Reading an Interface Step by Step: A Helical Minibinder on a NUDIX Hydrolase

The target is a NUDIX family hydrolase from Gammaproteobacteria, possibly one domain of a longer protein. Enzymes of this family typically cleave nucleoside diphosphates linked to another group.

Target sequence: MIDILKQRLQDYRLRELPVHLPEAAVLMPLTDEPEPELILTVRSAAMPTHAGEVAFPGGKRDPGDRNLLATALRESREEVGLLPQEVKVLGQLSPLPSRYGMKVTPFVGLVLPDVELIAEPGEIASIFRVPLAFFLDARPELSPPFDVFGKRLRMPSYYYEDKRIWGLTAFMILDLLNHAFDAGIHYELDDPE

The binder is a helical minibinder of 63 residues.

Starting binder sequence: MTEKEYLEEQAKEAREIVKKTKNKKIKKLFKKAIKNGFYDAAFFYAMLARYSGDLEKILEYLE

Backbone model:
């Protein structure tokens, strides 16, 4: 599973989001083992944005960050105690626009399965892991369809135990799985225009 | 916090975002989605409201 991810991420074609937005980055941490797990967080209810949301570790780019990867690694260290030297970066995915006005770039990284993680309690309520195979084997639950200026869209959600993985986080996961494993997971009900 | 309470708090933020757009169609679609408790649609419309000056570019990118 990890070898396929490494190979397929090398030929990932980055798309450019054609708008000027403040930049943010997240780290999508995968455990380096035969059955990899994605590491996710539940955001603290005290956060001014994203309260209670399931998300990857990450945040807004600071002026001192050399690049967006540095942003992802700095925020991961702060939020979940993950040291930059504990991360083997595999690549990045295309940026996505958030409802908070940010252009969010995901980075995919490998970590040891036994890596020690410590939630920063002001920002992170909990840290949890989901087998990558869960996303491959389970189809996402799709919302009722709604109109997006002539197209029909259904929003994907994954329910893992008592957690809902949805929104930008679900789109990032689906983009990774569709590219790396040709998973063909669709979340639109549209004419194939 | 229940999922309903979480969604209602997030809807308050989304409402503030949508108030700022000049796009009347997005405002109408958002209001209808909120009234019907359809938060997935409401949050997507709020995202579009953030980028209403570049709406066509965003829609093409998301395709």
């Amino acid at each position: 599973m990890i070898d396929i991810l490494k190979q397929r991420l090398q030929d990932y074609r980055l798309r450019e989001l054609p708008v000027h937005l403040p930049e943010a980055a997240v780290l999508m941490p995968l455990t380096d083992e035969p059955e990899p797990e994605l590491i996710l967080t539940v955001r603290s209810a005290a956060m001014p944005t994203h309260a209670g949301e399931v998300a990857f570790p990450g945040g807004k780019r600071d002026p001192g960050d050399r690049n967006l990867l540095a942003t992802a690694l700095r925020e991961s260290r702060e939020e979940v105690g993950l040291l930059p030297q504990e991360v083997k970066v595999l690549g990045q995915l295309s940026p996505l626009p958030s409802r908070y006005g940010m252009k969010v770039t995901p980075f995919v990284g490998l970590v040891l399965p036994d890596v020690e993680l410590i939630a920063e309690p002001g920002e992170i309520a909990s840290i949890f892991r989901v087998p990558l195979a869960f996303f491959l084997d389970a189809r996402p639950e799709l919302s009722p369809p709604f109109d997006v200026f002539g197209k029909r869209l259904r929003m994907p959600s994954y329910y893992y135990e008592d957690k809902r993985i949805w929104g930008l986080t679900a789109f990032m996961i689906l983009d990774l799985l569709n590219h790396a494993f040709d998973a063909g997971i669709h979340y639109e009900l549209d004419d194939p225009e | 916090m229940t999922e309903k309470e979480y969604l209602e708090e997030q809807a308050k933020e989304a409402r503030e975002i949508v108030k700022k757009t000049k796009n009347k169609k997005i405002k109408k679609l958002f209001k209808k989605a909120i009234k019907n408790g359809f938060y997935d649609a409401a949050f997507f419309y709020a995202m579009l409201a953030r980028y209403s000056g570049d709406l066509e570019k965003i829609l093409e990118y998301l395709e």

The site combines strands and loops of the target. One part is a greasy strand surface: Phe146, Val148, Leu153 and Met155, with Phe149 beside it. A second is the stretch from Pro97 to Met102, which includes Arg99 and Tyr100. A third is the loop from Arg15 to Leu21. Charged target residues, notably Arg164 and Lys151, sit among these surfaces.

In the starting model, helix 3 of the binder crosses the middle of the site. Its Phe44 covers the greasy strands, and its Arg50 and Tyr51 meet the 97 to 101 stretch. Helix 4 reaches the Arg15 to Leu21 loop through Ile58 and Tyr61. Helix 1 adds polar contacts, including a salt bridge from Glu3 to target Arg164.

Both the structures and the effects on binding described here come from a structure prediction model and its scoring of the interface; nothing was measured, and whether any of these proteins binds is unknown. Each step is compared with the parent sequence, meaning the best design up to that point.

Step 1. The change p.Leu29Phe is predicted to leave a much weaker binder, so the parent sequence stays as it was. Leu29 lies on helix 2 of the binder, where it makes only a marginal contact with target Phe149. With phenylalanine there, the model no longer settles on a reliable placement at the site. The likely reason is size: the larger ring may not be accommodated at this position.

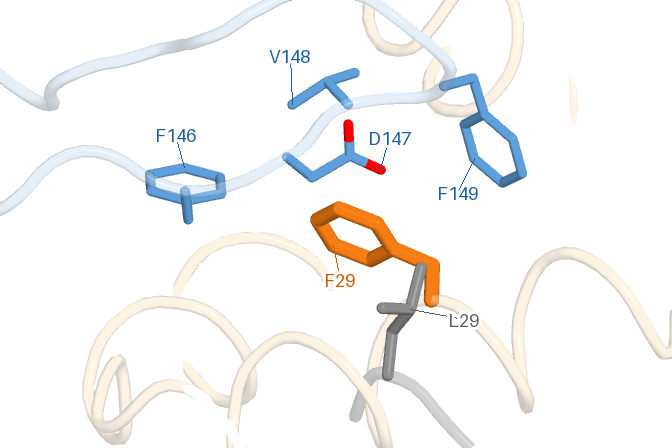
Close-up of p.Leu29Phe laid onto the earlier design's pose, with the old side chain in gray, the new one in orange, and target residues Phe146, Asp147, Val148 and Phe149 in blue. In every panel, a dashed line is a polar contact in that particular model; the description keeps to bonds found in a majority of the models.

Step 2. Our calculations indicate that p.Leu29Ala is neutral toward complex formation with the target, and it is not carried forward. The same helix 2 position now holds a much smaller side chain. The slight contact between binder Leu29 and target Phe149 gives way to no steady contact at all. Since little was there to lose, the neutral prediction suggests that leucine's bulk contributes little here.

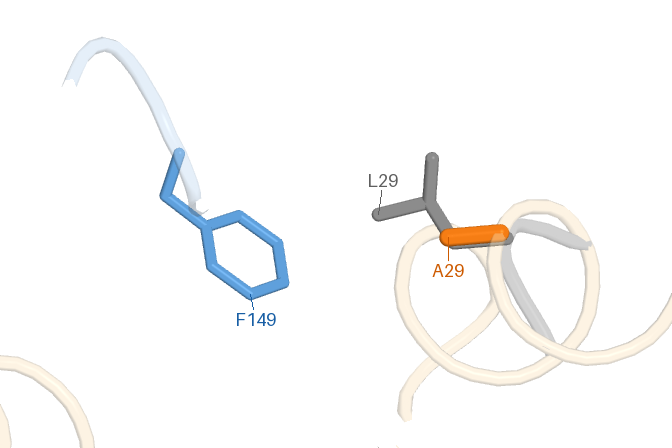
Close-up of p.Leu29Ala, with target residue Phe149.

Step 3. Scoring of p.Phe44Asn + p.Tyr51Glu against the target places it far below the parent sequence, which is retained. Both positions are on helix 3 of the binder. Phe44 covers target Phe146, Val148, Leu153 and Met155. Tyr51 touches target Leu21, Pro97, Ser98 and Gly101, and its side chain hydrogen-bonds to the backbone of Ser98. Neither replacement has a trustworthy modelled position. Putting a polar and a charged side chain where two aromatic ones met largely nonpolar surface probably costs binding, but the pair does not show how the loss is divided.

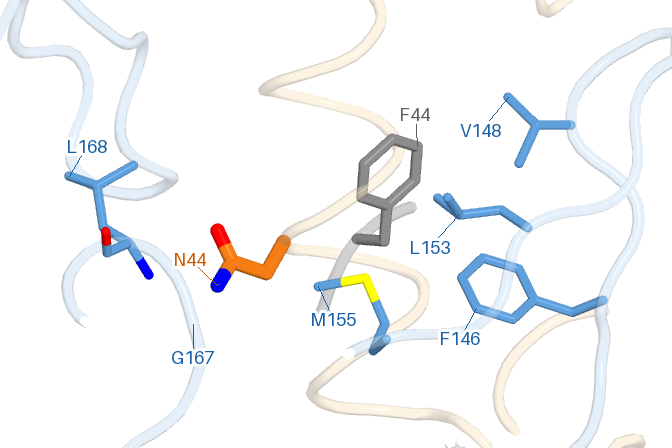
Close-up of p.Phe44Asn laid onto the earlier design's pose, with target residues Phe146, Val148, Leu153, Met155, Gly167 and Leu168.

Step 4. The combination p.Glu13Met + p.Tyr51Glu is predicted to leave a much weaker binder, and neither change is kept. Glu13, on helix 1 of the binder, hydrogen-bonds to target Tyr100; methionine's side chain cannot replace that bond in kind. Tyr51 is the helix 3 residue that rests against target Leu21, Pro97, Ser98 and Gly101. The model gives no dependable pose for either new side chain. Losing polar and aromatic contacts together may explain the drop, though the separate shares remain unknown.

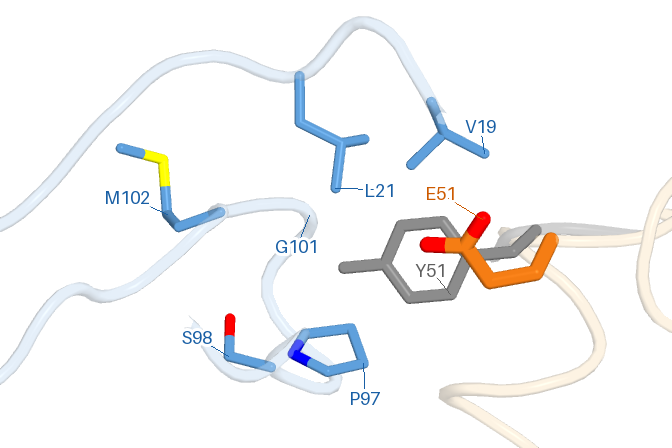
Close-up of p.Tyr51Glu laid onto the earlier design's pose, with target residues Val19, Leu21, Pro97, Ser98, Gly101 and Met102.

Step 5. Our calculations indicate that p.Ile58Ser strongly disfavors complex formation with the target, so isoleucine remains. Ile58 lies on helix 4 of the binder, against target Val19 and Pro97. Serine is smaller and polar, and its placement is not predicted with confidence. The likely cost is the loss of a nonpolar side chain facing two nonpolar target residues.

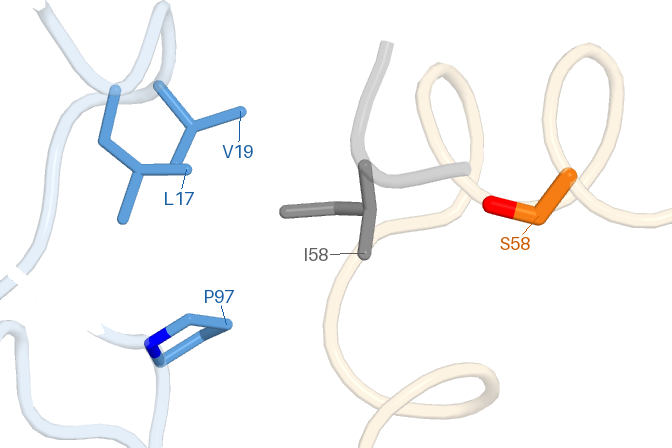
Close-up of p.Ile58Ser laid onto the earlier design's pose, with target residues Leu17, Val19 and Pro97.

Step 6. Scoring of p.Leu59Tyr + p.Glu63Ala against the target places it below the parent sequence, which continues unchanged. Leu59, on helix 4 of the binder, initially touches target Phe149. The new tyrosine gains contacts with target Val148 and Lys151, keeps Phe149, and hydrogen-bonds to Glu188. At the end of the binder, Glu63 gives up its salt bridge with target Lys151, and alanine has only a faint contact with Glu188. Elsewhere, binder Lys25 and Ile26 lose target Phe149, and Tyr51 loses Gly101. Those losses may outweigh tyrosine's gains, but the two changes cannot be separated.

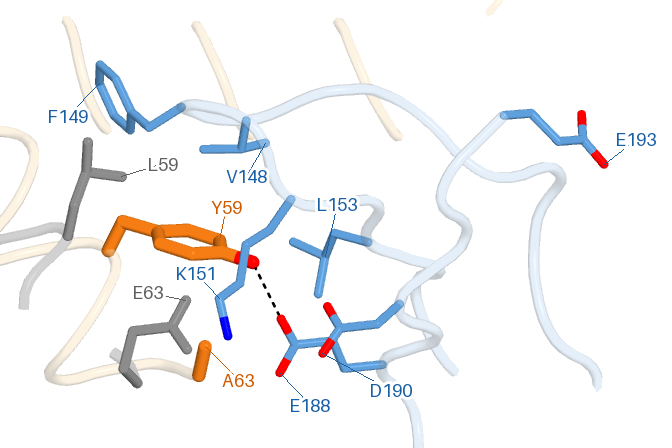
Close-up of p.Leu59Tyr + p.Glu63Ala, with target residues Val148, Phe149, Lys151, Leu153, Glu188, Asp190 and Glu193.

Step 7. The change p.Phe44Leu is predicted to leave a weaker binder, and phenylalanine is retained. On helix 3 of the binder, Phe44 reaches four target residues: Phe146, Val148, Leu153 and Met155. Leucine keeps the first two and loses the others. Binder Tyr6 also loses its contact with target Ala51. Leucine is nonpolar too, so the likely shortfall is size: it covers less of the greasy surface.

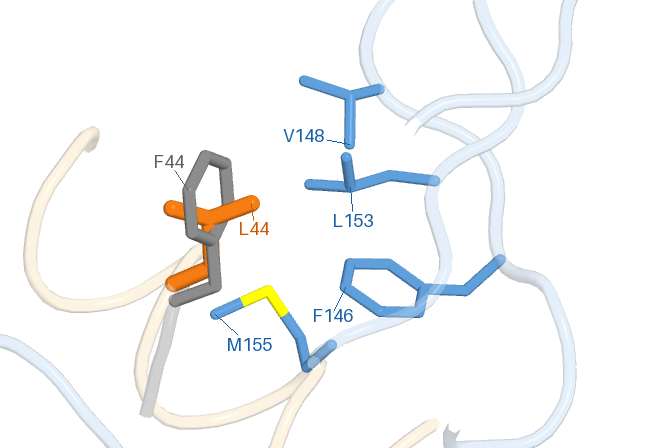
Close-up of p.Phe44Leu, with target residues Phe146, Val148, Leu153 and Met155.

Step 8. Our calculations indicate that p.Arg50Gly + p.Tyr61Trp strongly disfavors complex formation with the target, so both original residues stay. Arg50, on helix 3 of the binder, lies against target Arg99 and Tyr100, and its side chain hydrogen-bonds to the backbone of Arg99. Tyr61, on helix 4, touches target Arg15, Glu16, Leu17, Pro18 and Pro95. Its backbone bonds to Arg15, while its side chain bonds to the backbone of Pro95. Neither replacement is confidently placed. Glycine has no side chain with which to keep Arg50's contacts, a plausible part of the loss, but the effect of tryptophan is not isolated.

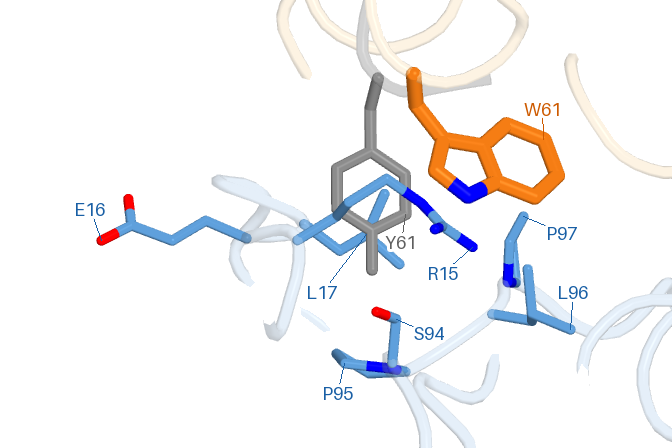
Close-up of p.Tyr61Trp, with target residues Arg15, Glu16, Leu17, Ser94, Pro95, Leu96 and Pro97.

Step 9. Scoring of p.Tyr51Arg against the target places it below the parent sequence, so the helix 3 tyrosine is kept. In the parent model, binder Tyr51 meets target Leu21, Pro97, Ser98 and Gly101 and bonds through its side chain to the backbone of Ser98. Arginine has no reliable modelled pose. It is long and can form hydrogen bonds, but it is charged and lacks an aromatic ring, which probably suits this mostly nonpolar pocket less well.

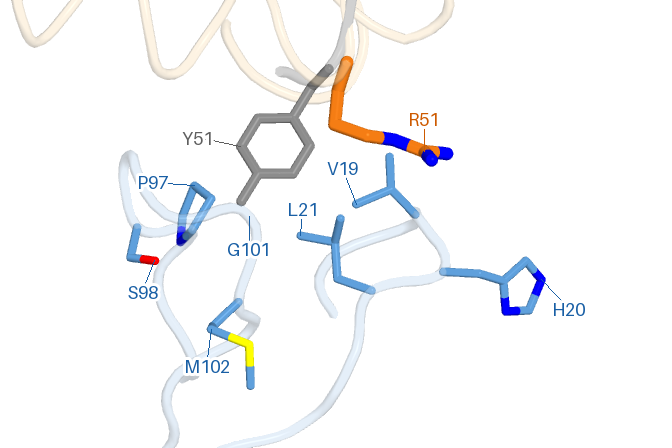
Close-up of p.Tyr51Arg, with target residues Val19, His20, Leu21, Pro97, Ser98, Gly101 and Met102.

Step 10. The pair p.Ile26Val + p.Phe44Leu is predicted to leave a much weaker binder, and neither change is adopted. Ile26, on helix 2 of the binder, touches target Phe149. Phe44, on helix 3, covers target Phe146, Val148, Leu153 and Met155. Neither new side chain is placed with confidence. Both changes trim nonpolar bulk, a likely disadvantage. The predicted loss is larger than for p.Phe44Leu alone, which hints that Ile26 matters too, although p.Ile26Val has not been tested by itself.

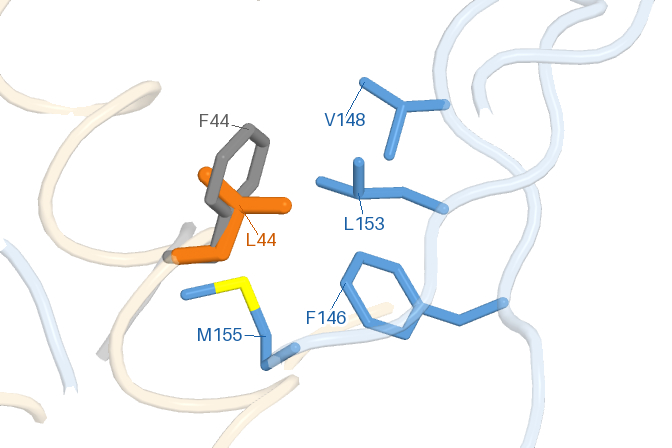
Close-up of p.Phe44Leu, with target residues Phe146, Val148, Leu153 and Met155.

Step 11. Our calculations indicate that p.Leu29Ala + p.Tyr61Ile disfavors complex formation with the target, and the parent sequence is unchanged. Binder Ala29 again has no steady contact. At position 61 on helix 4, tyrosine's broad set of contacts with the target's 15 to 18 loop and Pro95 shrinks to isoleucine against Leu17, and both hydrogen bonds disappear. Binder Phe43 gains target Arg99, while Tyr6 loses Glu53 and Trp166 and Glu13 loses its bond to Tyr100. Because p.Leu29Ala alone was predicted neutral, the loss of tyrosine's aromatic and polar character is the likelier cause.

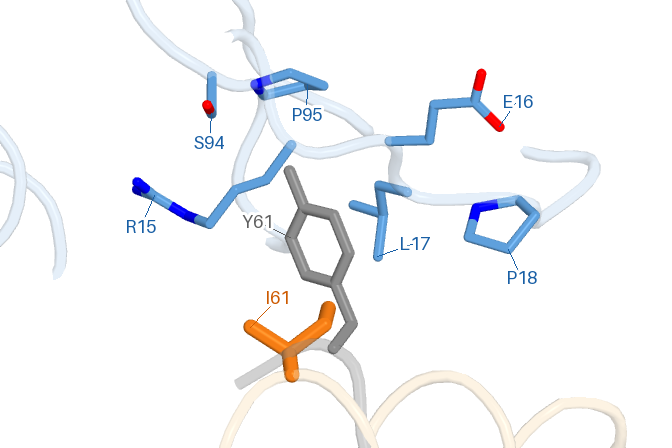
Close-up of p.Tyr61Ile, with target residues Arg15, Glu16, Leu17, Pro18, Ser94 and Pro95.

Step 12. Scoring of p.Arg50Gln against the target places it above the parent sequence, and glutamine is carried forward. This helix 3 side chain still hydrogen-bonds to the backbone of target Arg99 and still touches Arg99 and Tyr100; it also gains Gly101. A probable benefit is that neutral glutamine keeps the polar contact without placing a second positive charge beside target Arg99.

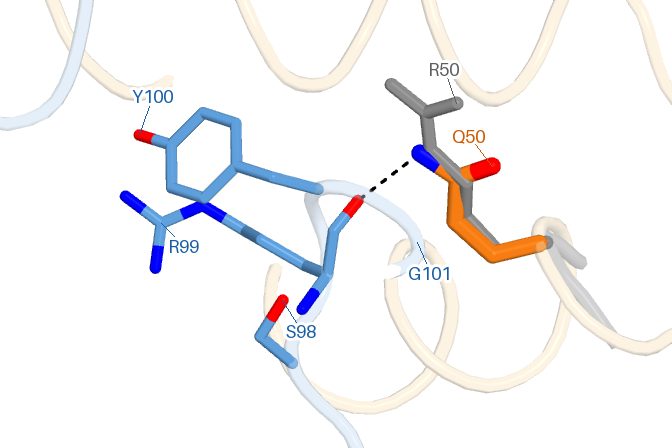
Close-up of p.Arg50Gln, with target residues Ser98, Arg99, Tyr100 and Gly101.

Step 13. The combination p.Phe38Trp + p.Ala41Phe is predicted to leave a much weaker binder, so the parent sequence with Gln50 stands. Phe38, in the loop before helix 3 of the binder, touches target Ser143, Pro144 and Phe146. Ala41, on helix 3, also rests against Phe146. Neither larger aromatic residue has a confident pose. Added bulk at two neighboring positions may be hard to accommodate, but the pair does not reveal which change matters more.

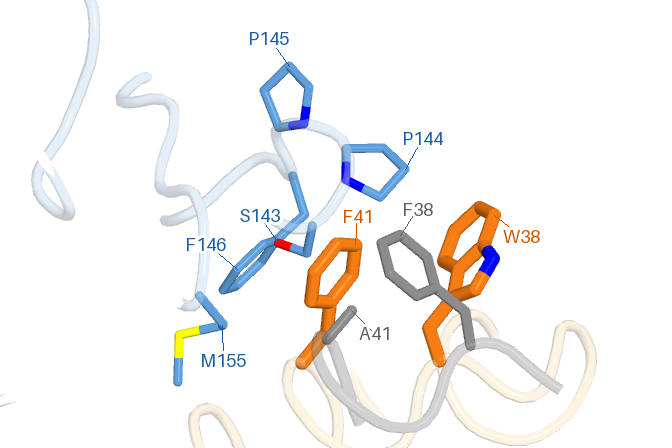
Close-up of p.Ala41Phe + p.Phe38Trp, with target residues Ser143, Pro144, Pro145, Phe146 and Met155.

Step 14. Our calculations indicate that p.Lys25Met + p.Asp40Glu favors complex formation with the target, and both changes join the parent sequence. On helix 2 of the binder, Met25 keeps the contact with target Phe149 that Lys25 had. On helix 3, Glu40 keeps Asp40's salt bridge with target Arg164 and its contacts with Ser143 and Met155, and adds Trp166. The longer acid probably helps by extending the contact without losing the charge pairing, but the gain belongs to the pair. In this model, binder Glu63 also lies near target Glu188, which carries the same charge.

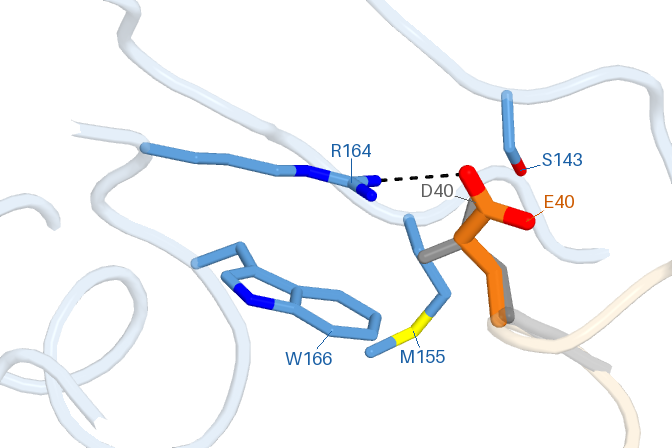
Close-up of p.Asp40Glu, with target residues Ser143, Met155, Arg164 and Trp166.

Step 15. Scoring of p.Gln10Lys + p.Met47Phe against the target places it far below the parent sequence, and neither change is kept. Gln10, on helix 1 of the binder, hydrogen-bonds to target Arg99 and Tyr100. Met47, on helix 3, touches target Pro97, Ser98 and Arg99. Both replacements lack a dependable pose. Lysine would bring positive charge toward positively charged Arg99, a plausible source of trouble, but this pair alone cannot assign the loss.

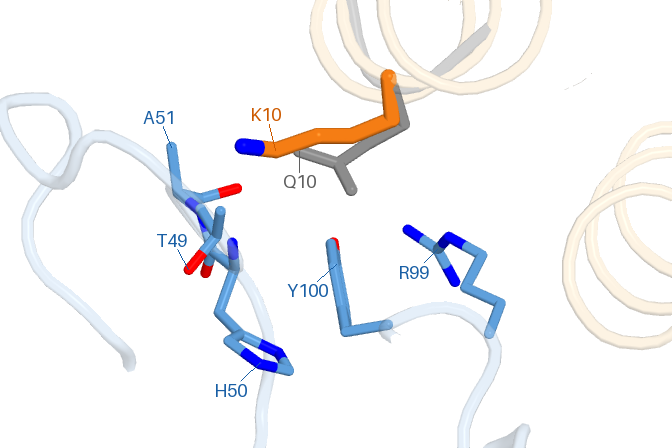
Close-up of p.Gln10Lys laid onto the earlier design's pose, with target residues Thr49, His50, Ala51, Arg99 and Tyr100.

Step 16. The change p.Glu40Tyr is predicted to leave a much weaker binder, and Glu40 is retained. Tyrosine still touches target Ser143, Met155 and Trp166, but the salt bridge with Arg164 is gone. Binder Glu3 gains contact with target Tyr159, including a hydrogen bond, and Tyr51 touches Ser98. Meanwhile, binder Tyr6 loses Ala51, Gly52 and Glu53. The missing negative charge opposite Arg164 is the likeliest reason for the drop, as the local contacts otherwise persist.

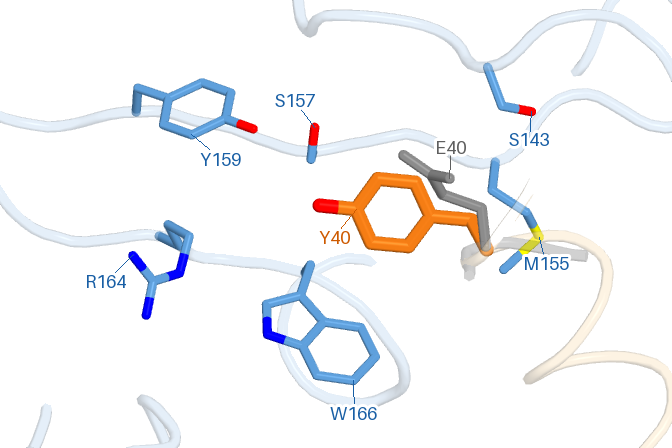
Close-up of p.Glu40Tyr, with target residues Ser143, Met155, Ser157, Tyr159, Arg164 and Trp166.

Step 17. Our calculations indicate that p.Met47Phe + p.Glu63Gln favors complex formation with the target, and both changes are carried forward. Phe47 keeps methionine's contacts with target Pro97, Ser98 and Arg99. At the binder's end, Gln63 gives up the salt bridge with Lys151 but also removes the like charge near Glu188, leaving faint contacts with Arg15, Lys151, Tyr187 and Leu189. Binder Tyr6 gains a hydrogen bond to target Trp166, and Glu13 gains one to the backbone of His50. Tyr51 touches Ser98, while Tyr6 loses Ala51 and both Met25 and Leu29 lose Phe149. Relief of the like-charge approach may help, but the pair leaves the credit shared.

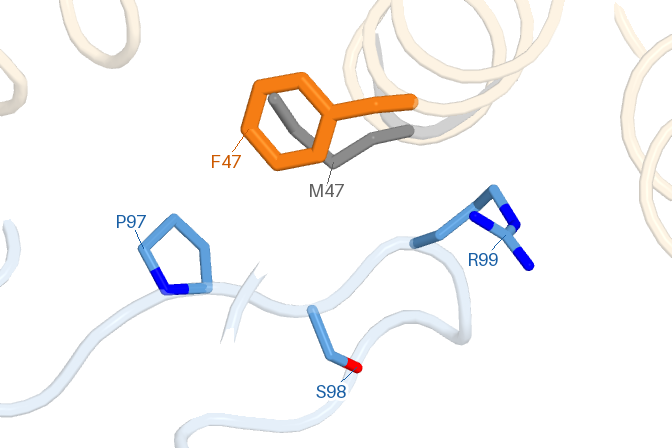
Close-up of p.Met47Phe, with target residues Pro97, Ser98 and Arg99.

Step 18. Scoring of p.Gln63Arg against the target places it level with the parent sequence, so glutamine stays. Gln63's contacts at the end of the binder are faint, and Arg63 makes no steady contact with the target. The predicted tie suggests that this position, in its present setting, depends little on which of these two side chains it carries.

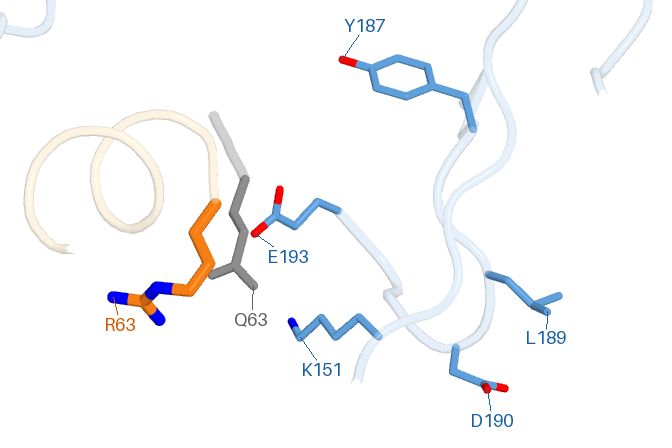
Close-up of p.Gln63Arg, with target residues Lys151, Tyr187, Leu189, Asp190 and Glu193.

The best design overall is therefore the parent sequence from step 17. It carries p.Lys25Met, p.Asp40Glu, p.Met47Phe, p.Arg50Gln and p.Glu63Gln, and is predicted to be a far stronger binder than the starting design.

Final binder sequence: MTEKEYLEEQAKEAREIVKKTKNKMIKKLFKKAIKNGFYEAAFFYAFLAQYSGDLEKILEYLQ

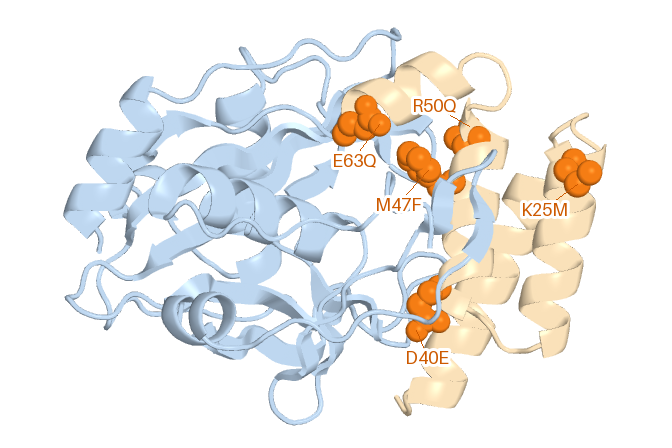
The whole final complex, with the target in pale blue, the binder in pale orange, and the side chains that differ from the start as orange spheres.

What does this target want from a binder? The predictions favor a broad aromatic side chain at binder position 44, over target Phe146, Val148, Leu153 and Met155; leucine alone falls short there. They favor tyrosine at 51, which combines a ring with a hydrogen bond to the backbone of target Ser98, and arginine alone is a poor substitute. Tyrosine at 61 also appears valuable against the Arg15 to Pro18 loop, though its replacements were tried only in pairs. A nonpolar residue at 58 suits target Val19 and Pro97, where serine is strongly disfavored.

Charge needs equal care. An acid at 40 pairs with target Arg164, and tyrosine there is predicted to be costly. Near target Arg99, neutral glutamine at 50 is favored over arginine. Lysine at 10 is suspect: it came with p.Met47Phe in a much weaker pair, yet p.Met47Phe also appears in a favored one. Position 63 tolerates glutamine or arginine in the final setting.

Finally, the predictions advise against assuming that a bigger side chain grips better. Phenylalanine at 29 is strongly disfavored while alanine is neutral, and enlarging 38 and 41 together is also strongly disfavored. Phenylalanine at 47 is compatible with a gain, but its own contribution remains unresolved.